# Fitting a two-helix minibinder to the surface of CutA

This site on CutA, a bacterial divalent-cation tolerance protein, posed a problem of mixed chemistry. Nonpolar side chains lay among acidic ones and exposed stretches of backbone, so a binder had to cover greasy surface while accommodating neighbouring groups that are costly to strip of water.

Target sequence: MNPPAPSQVLIALSTAPDEAAATAIARAMVEARVAACVNIVPQLRSIYRWRGRVEEAGEWLLLIKTAADRRTDLQRVLDELHPYEVPELVFIDVVDGLPAYLRWVLDETREGTPGTAA

Starting binder, 70 residues: PQPVSEQLRNAERKYVALGEKALRALAEFDPGSEASMRELELRVRLFERASIIFESTSEKYVAQVRAENQ

Here is the predicted structure of the unmutated complex.
């Protein structure tokens, strides 16, 4: 069996306005198998321009590990749940990684797979 | 980040939409189909998550209104 190509795995970044939204979104993504893992990083300071003014807000960072072929469904889950009208979602290519870890990410994001660890 | 009132409007809309999708999945549920069972489970779980976000956002809004009325 060939080791998985790193390009089959993506890191996605999103933010949430509070812990409850971050947790609910993260759990939904893992439960739907559109993410293998979501790290929630509290205490994020967002500094941005909005309607001509530089503003600051506290947010929660969602660092999402997923398979490239789940990208569309991940976006759909985020769009269905996120309280922002236009939530942040960007994808970052993975250039390399431990093969066992990359395989785990791919295995945990297979659509229609019964709970293999359950 | 949007004002809490806008977050609440969006969370409510998404909660209602996901509730409707869960009810449709239940109405179309075929207990002899694994695909139908997975669809129902997914829609119920997404609706549950949307309800949590809606409730949390509502609590933030009420707290903001109470603070402003002092």
């Amino acid at each position: 069996m060939n080791p998985p190509a790193p390009s089959q795995v993506l890191i996605a970044l999103s933010t949430a306005p509070d812990e409850a939204a971050a947790t609910a979104i993260a759990r939904a993504m893992v439960e739907a198998r559109v993410a293998a893992c979501v790290n929630i990083v509290p205490q994020l300071r967002s500094i941005y321009r909005w309607r001509g003014r530089v503003e600051e807000a506290g947010e929660w960072l969602l660092l999402i590990k997923t398979a490239a072929d789940r990208r569309t469904d991940l976006q759909r889950v985020l769009d269905e749940l996120h309280p922002y009208e236009v939530p942040e979602l960007v994808f970052i290519d993975v250039v390399d990684g431990l093969p066992a870890y990359l395989r785990w990410v791919l295995d945990e994001t297979r659509e229609g797979t019964p709970g293999t660890a359950a | 980040p949007q004002p809490v009132s806008e977050q609440l409007r969006n969370a409510e809309r998404k909660y209602v939409a996901l509730g409707e999708k869960a009810l449709r999945a239940l109405a179309e549920f075929d207990p002899g189909s694994e695909a139908s069972m997975r669809e129902l489970e997914l829609r119920v779980r997404l609706f549950e998550r949307a309800s949590i976000i809606f409730e949390s956002t509502s609590e933030k809004y009420v707290a903001q209104v109470r603070a402003e009325n002092q």

All structures and effects described here came from computational prediction, and none was confirmed by experiment. Each mutant was made from the running best and compared with it, and every change was in the binder.

## The target's Pro83 loop and the edges of the site

The mutant carrying N10I and R45N was compared with the starting design, and its predicted binding was better. On the binder's first helix, Asn10 had made a hydrogen bond to the backbone of target Pro83, whereas isoleucine lay against Pro83, Tyr84 and Glu85 in that loop. On the second helix, Asn45 kept the arginine's contact with target Glu31 and added a hydrogen bond. A nonpolar side chain plausibly suited the proline ring, but either change could have supplied the gain. This mutant became the running best.

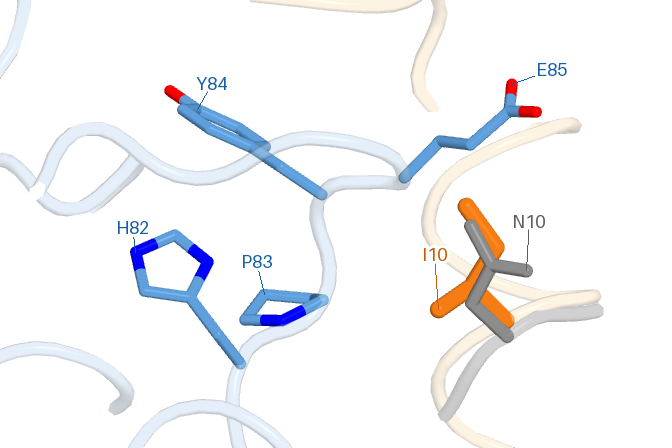
N10I beside target Pro83, Tyr84 and Glu85, with the old side chain in gray, the new one in orange and the target's residues in blue. Dashes in these pictures mark polar contacts in a single prediction; the description keeps to bonds found in a majority of the models.

Adding I10T, R24E and Q64E was expected to make little difference to binding. Binder Thr10 still touched target Pro83 and formed a hydrogen bond to Glu85, perhaps making up for the packing it lost. Binder positions 24 and 64 had no lasting contact with the target before or after. The changes were not kept.

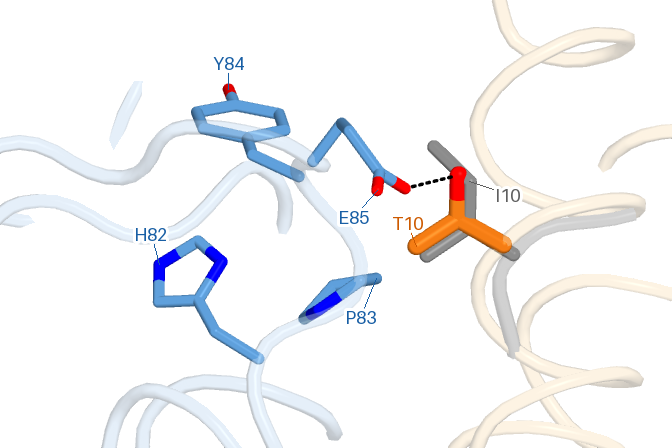
I10T with target His82, Pro83, Tyr84 and Glu85.

Together, R43Y and S56W kept the modelled affinity about the same. On the second helix, Tyr43 gave up a salt bridge to target Glu80, while Trp56 settled against target Asp18 and Ala20, which serine had only grazed. A loss and a gain may have cancelled, or neither may have mattered much. The running best stood.

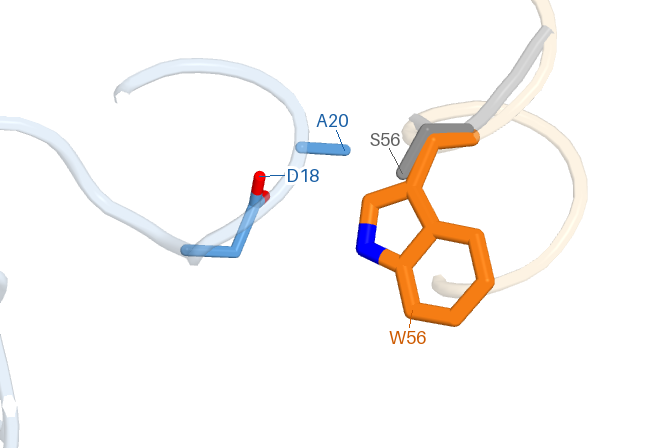
S56W with target Asp18 and Ala20.

Predicted binding after Q2S, L18N and K60R was better than that of the running best. Ser2, in the binder's opening loop, lost the glutamine's hydrogen bond to the backbone of target Glu85. On the first helix, Asn18 formed a hydrogen bond to the backbone of target Glu80, a residue that leucine had simply leaned on. On the second, Arg60 preserved the salt bridge to target Asp18 and also reached Pro17. The new polar pairing and the broad arginine head group were both plausible contributors, though neither was tested alone. All three changes were carried forward.

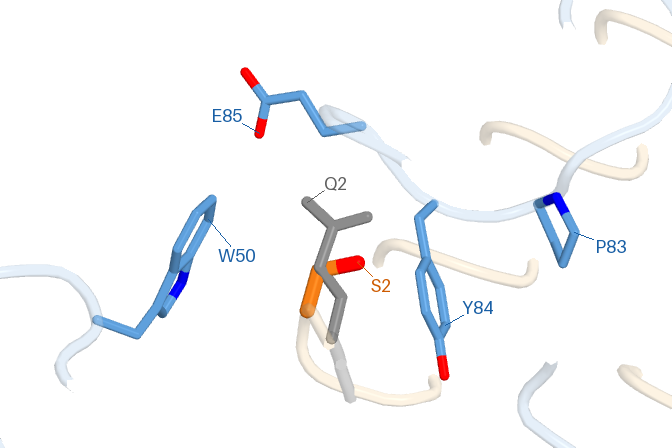
Q2S with target Trp50, Pro83, Tyr84 and Glu85.

The E34Y mutant was predicted to keep roughly the affinity of the running best. Glu34, on the binder's second helix, had no stable partner, and tyrosine merely brushed Thr113 and Thr116 in the target's tail. The ring probably buried too little surface to matter, and it was not retained.

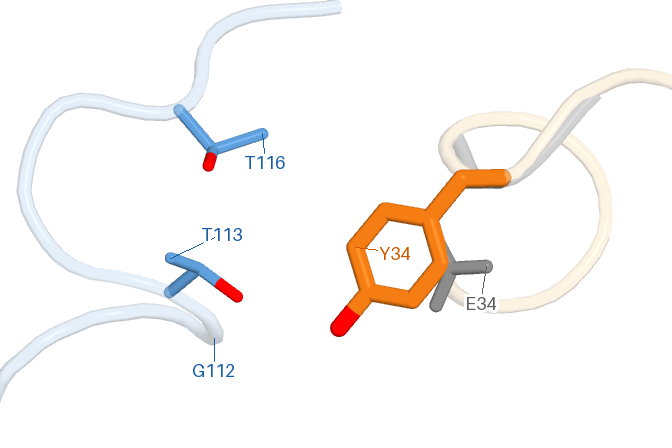
E34Y with target Gly112, Thr113 and Thr116.

## The binder's second helix and the target's helical face

The model suggested that E6Q, N45H and R49K left affinity about where it was. Binder Gln6 removed a negative charge from beside target Glu85. His45 traded a hydrogen bond to target Glu31 for packing against Ala28 and Glu31. Binder Lys49 lost the arginine's salt bridge to Glu31, but also its close approach to the like charge of target Arg27. These exchanges may have balanced, and none was kept.

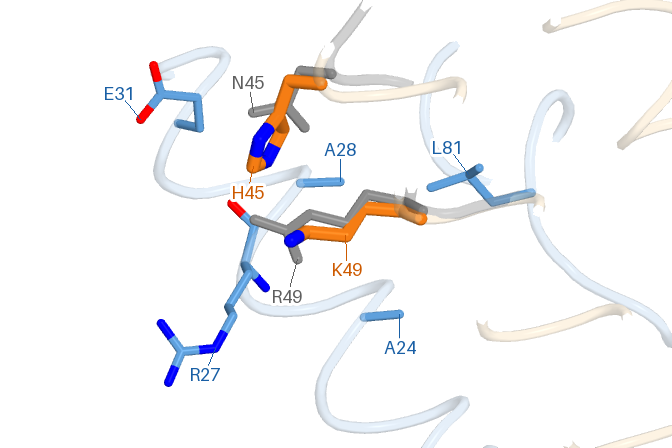
R49K and N45H with target Ala24, Arg27, Ala28, Glu31 and Leu81.

Set against the running best, the N69Q mutant was judged equivalent in computed binding. Neither amide, near the end of the binder's second helix, made a lasting contact with the target, so asparagine stayed.

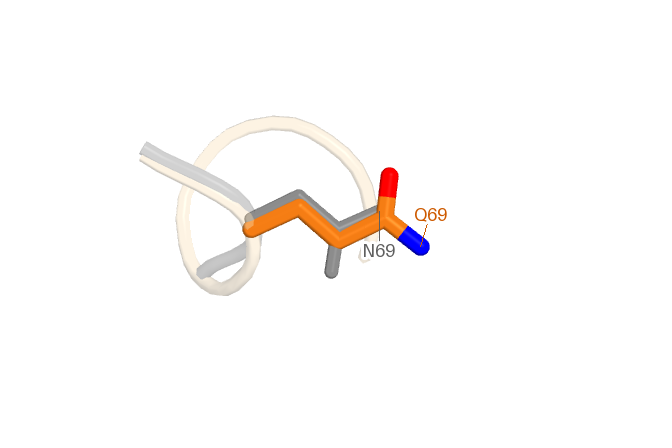
N69Q, with no target residue near enough to be drawn.

Introducing R49H and R60N was expected to leave binding much the same. Binder His49 covered the same target residues as arginine, with a hydrogen bond to Glu31 in place of the salt bridge. Binder Asn60 likewise held target Asp18 by a hydrogen bond, although it no longer reached Pro17. Hydrogen bonds apparently could stand in for charge pairs in this combination. The running best was unchanged.

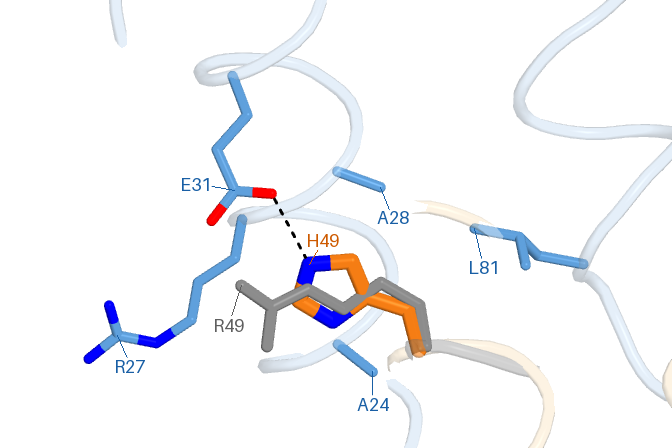
R49H with target Ala24, Arg27, Ala28, Glu31 and Leu81.

The combination of N18E, I53V and R60H lowered predicted affinity sharply. Binder Glu18 replaced a backbone hydrogen bond with a negative charge beside target Glu80. Val53, one carbon smaller than isoleucine, still touched target Ala21 and Pro83 but fell short of Ala24, Ile25 and Leu81. Binder His60 lost the salt bridge to target Asp18. Repulsion, poorer nonpolar filling and a broken charge pair could each have contributed, and the mutant was discarded.

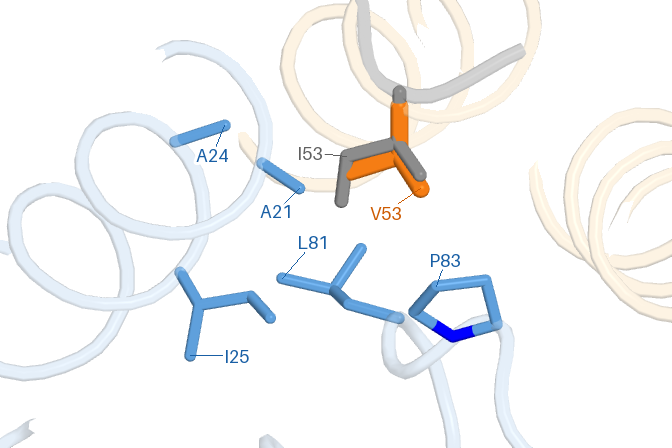
I53V with target Ala21, Ala24, Ile25, Leu81 and Pro83.

After R49A, modelled binding was better than that of the running best. The binder's arginine had paired with target Glu31, but it also lay close to the positive Arg27. Alanine shed both charge interactions and kept contact with target Ala24 and Leu81. Nearby, binder Ile52 gained contact with target Ala20, while the more distant binder Pro1 lost some of its contacts. Since lysine and histidine had brought no gain in their combinations, small size may have mattered more than relief of repulsion, perhaps by letting the helix sit closer. This mutant became the running best.

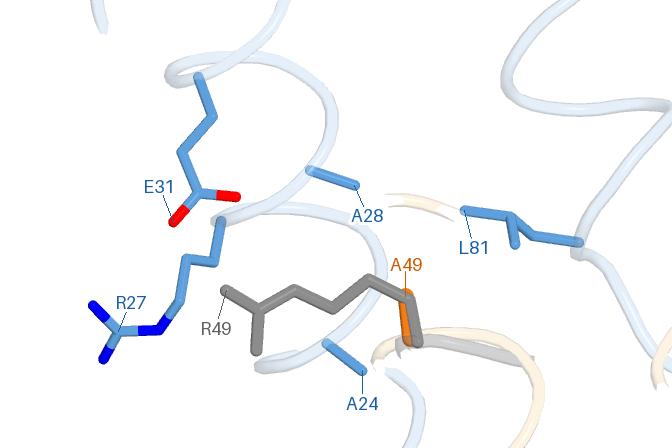
R49A with target Ala24, Arg27, Ala28, Glu31 and Leu81.

## The acidic rim around target Asp18 and Glu80

The mutant with I10N, E34K and R60V was predicted to lose affinity. Binder Asn10 recovered its hydrogen bond to the backbone of target Pro83 at the expense of the isoleucine's packing, and binder Lys34 found no partner. Val60 had no polar group to offer target Asp18 and hardly reached it. The result was consistent with a preference for packing at position 10 and polarity at 60, without separating the two. The changes were dropped.

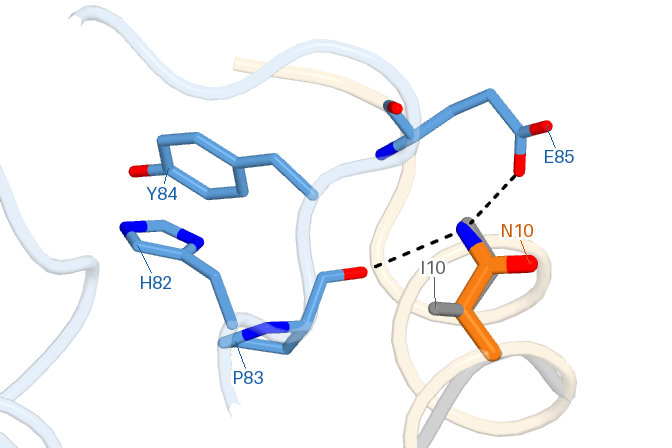
I10N with target His82, Pro83, Tyr84 and Glu85.

According to the model, K21T, L42V and A50G left affinity lower than before. On the first helix, Thr21 lost the lysine's salt bridge to target Glu80. On the second, Val42 lost a faint contact with target Ala32, and Gly50 grazed target Leu81 as alanine had. The salt bridge was the most visible loss, although glycine also tends to destabilize helices. The running best was retained.

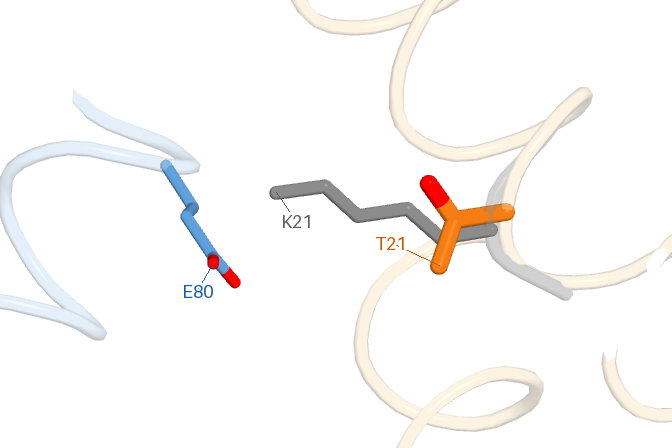
K21T with target Glu80.

The mutant combining P1W, R38T and R60F was weighed against the running best, and its computed binding was worse. At the binder's tip, tryptophan touched target Tyr48 and Tyr84 just as proline had. Binder Thr38 largely withdrew from target Gly112, and Phe60 lost hold of target Pro17 and Asp18. Losing the polar partner for Asp18 again accompanied a decline, though its share remained uncertain. None of these changes was kept.

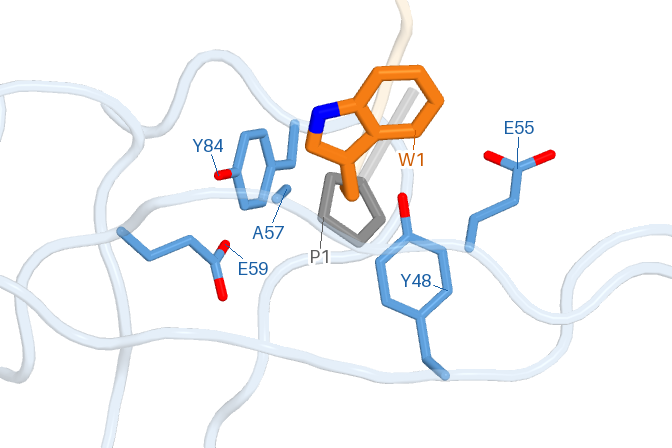
P1W with target Tyr48, Glu55, Ala57, Glu59 and Tyr84.

## The inner and outer faces of the binder's helices

Adding A49I was expected to make binding far weaker. Isoleucine kept the contacts with target Ala24 and Leu81 and added Ala28, while binder Ile52 lost target Ala20. Those contacts alone did not explain so large a drop. Bulk was also an incomplete answer, since arginine, lysine and histidine had been accommodated. Unlike them, isoleucine branches right beside the backbone, where it may have wedged the helices apart. Alanine stayed.

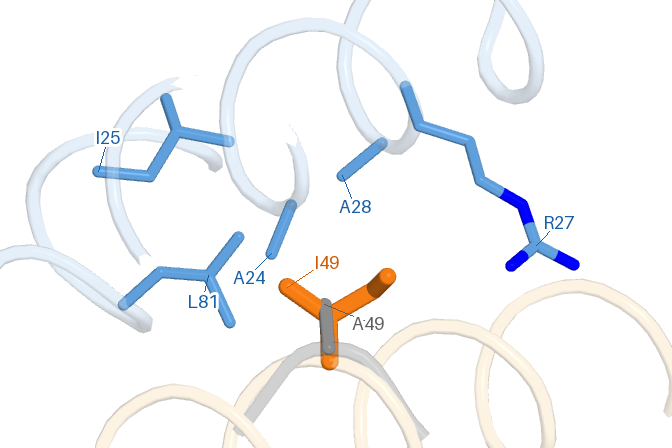
A49I with target Ala24, Ile25, Arg27, Ala28 and Leu81.

Pairing A11G with S56M lowered the predicted affinity. Binder Gly11 lost a slight contact with target Pro83 and may have loosened the first helix. Met56 exchanged a hydrogen bond to target Asp18 for packing against Asp18 and Ala20. Because an earlier mutant had tolerated tryptophan at 56, size alone was an unlikely cause, and the loss could not be assigned to either change. Both were set aside.

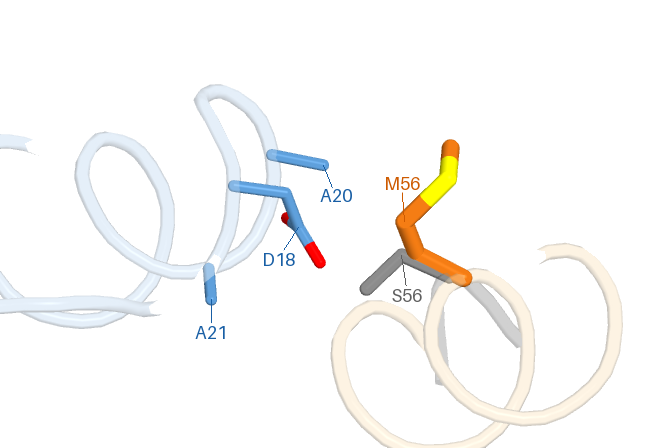
S56M with target Asp18, Ala20 and Ala21.

Computed binding after E20Q was on par with that of the running best. This position on the binder's first helix had no persistent contact with the target as either acid or amide, and the change was not adopted.

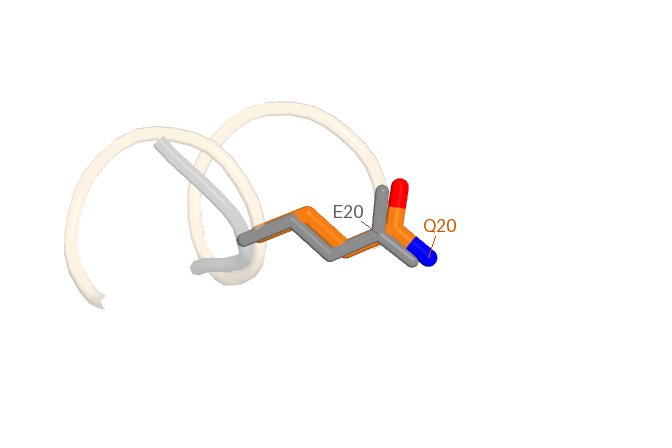
E20Q, with no target residue near enough to be drawn.

## The interface as a whole

The best design overall was the mutant that introduced R49A, which also carried Q2S, N10I, L18N, R45N and K60R. Its predicted binding was far better than that of the start, and its interface was modelled with confidence.

Final sequence: PSPVSEQLRIAERKYVANGEKALRALAEFDPGSEASMRELELRVNLFEAASIIFESTSERYVAQVRAENQ

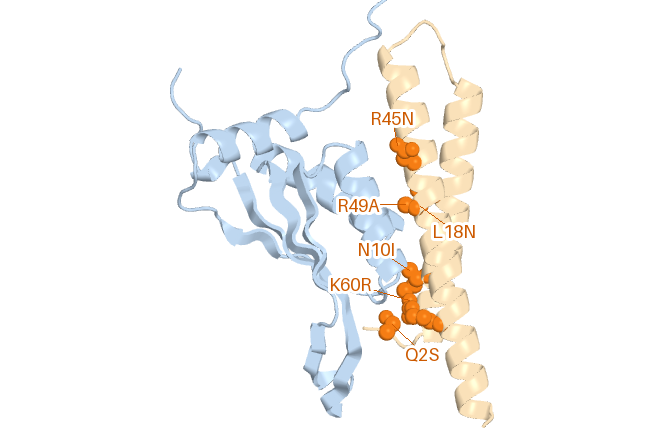
The whole final complex, with the target in pale blue, the binder in pale orange and the side chains that differ from the start as orange spheres.

The predictions favored a closely fitted nonpolar centre. Binder Ile53 spanned target Ala21, Ala24, Ile25, Leu81 and Pro83, with binder Ile52 alongside and Ile10 on the Pro83 loop. The clearest preference, supported by single changes, was for a small alanine at binder position 49.

Around that centre, they favored positive charges and hydrogen-bond donors, although this evidence came from modelled contacts and grouped changes. Binder Lys21 and Arg43 paired with target Glu80, though Arg43 was replaceable in one combination. Binder Lys14 and Asn18 bonded to the nearby target backbone, and binder Ser56 and Arg60 met target Asp18.

Changes at positions out of contact offered no evident predicted gain. The main thing to avoid was isoleucine at 49, and by inference other side chains branched near the backbone. More tentatively, the predictions disfavored a shorter side chain at 53, an acid at 18, loss of the charge at 21, nonpolar residues at 60 and glycine within either helix.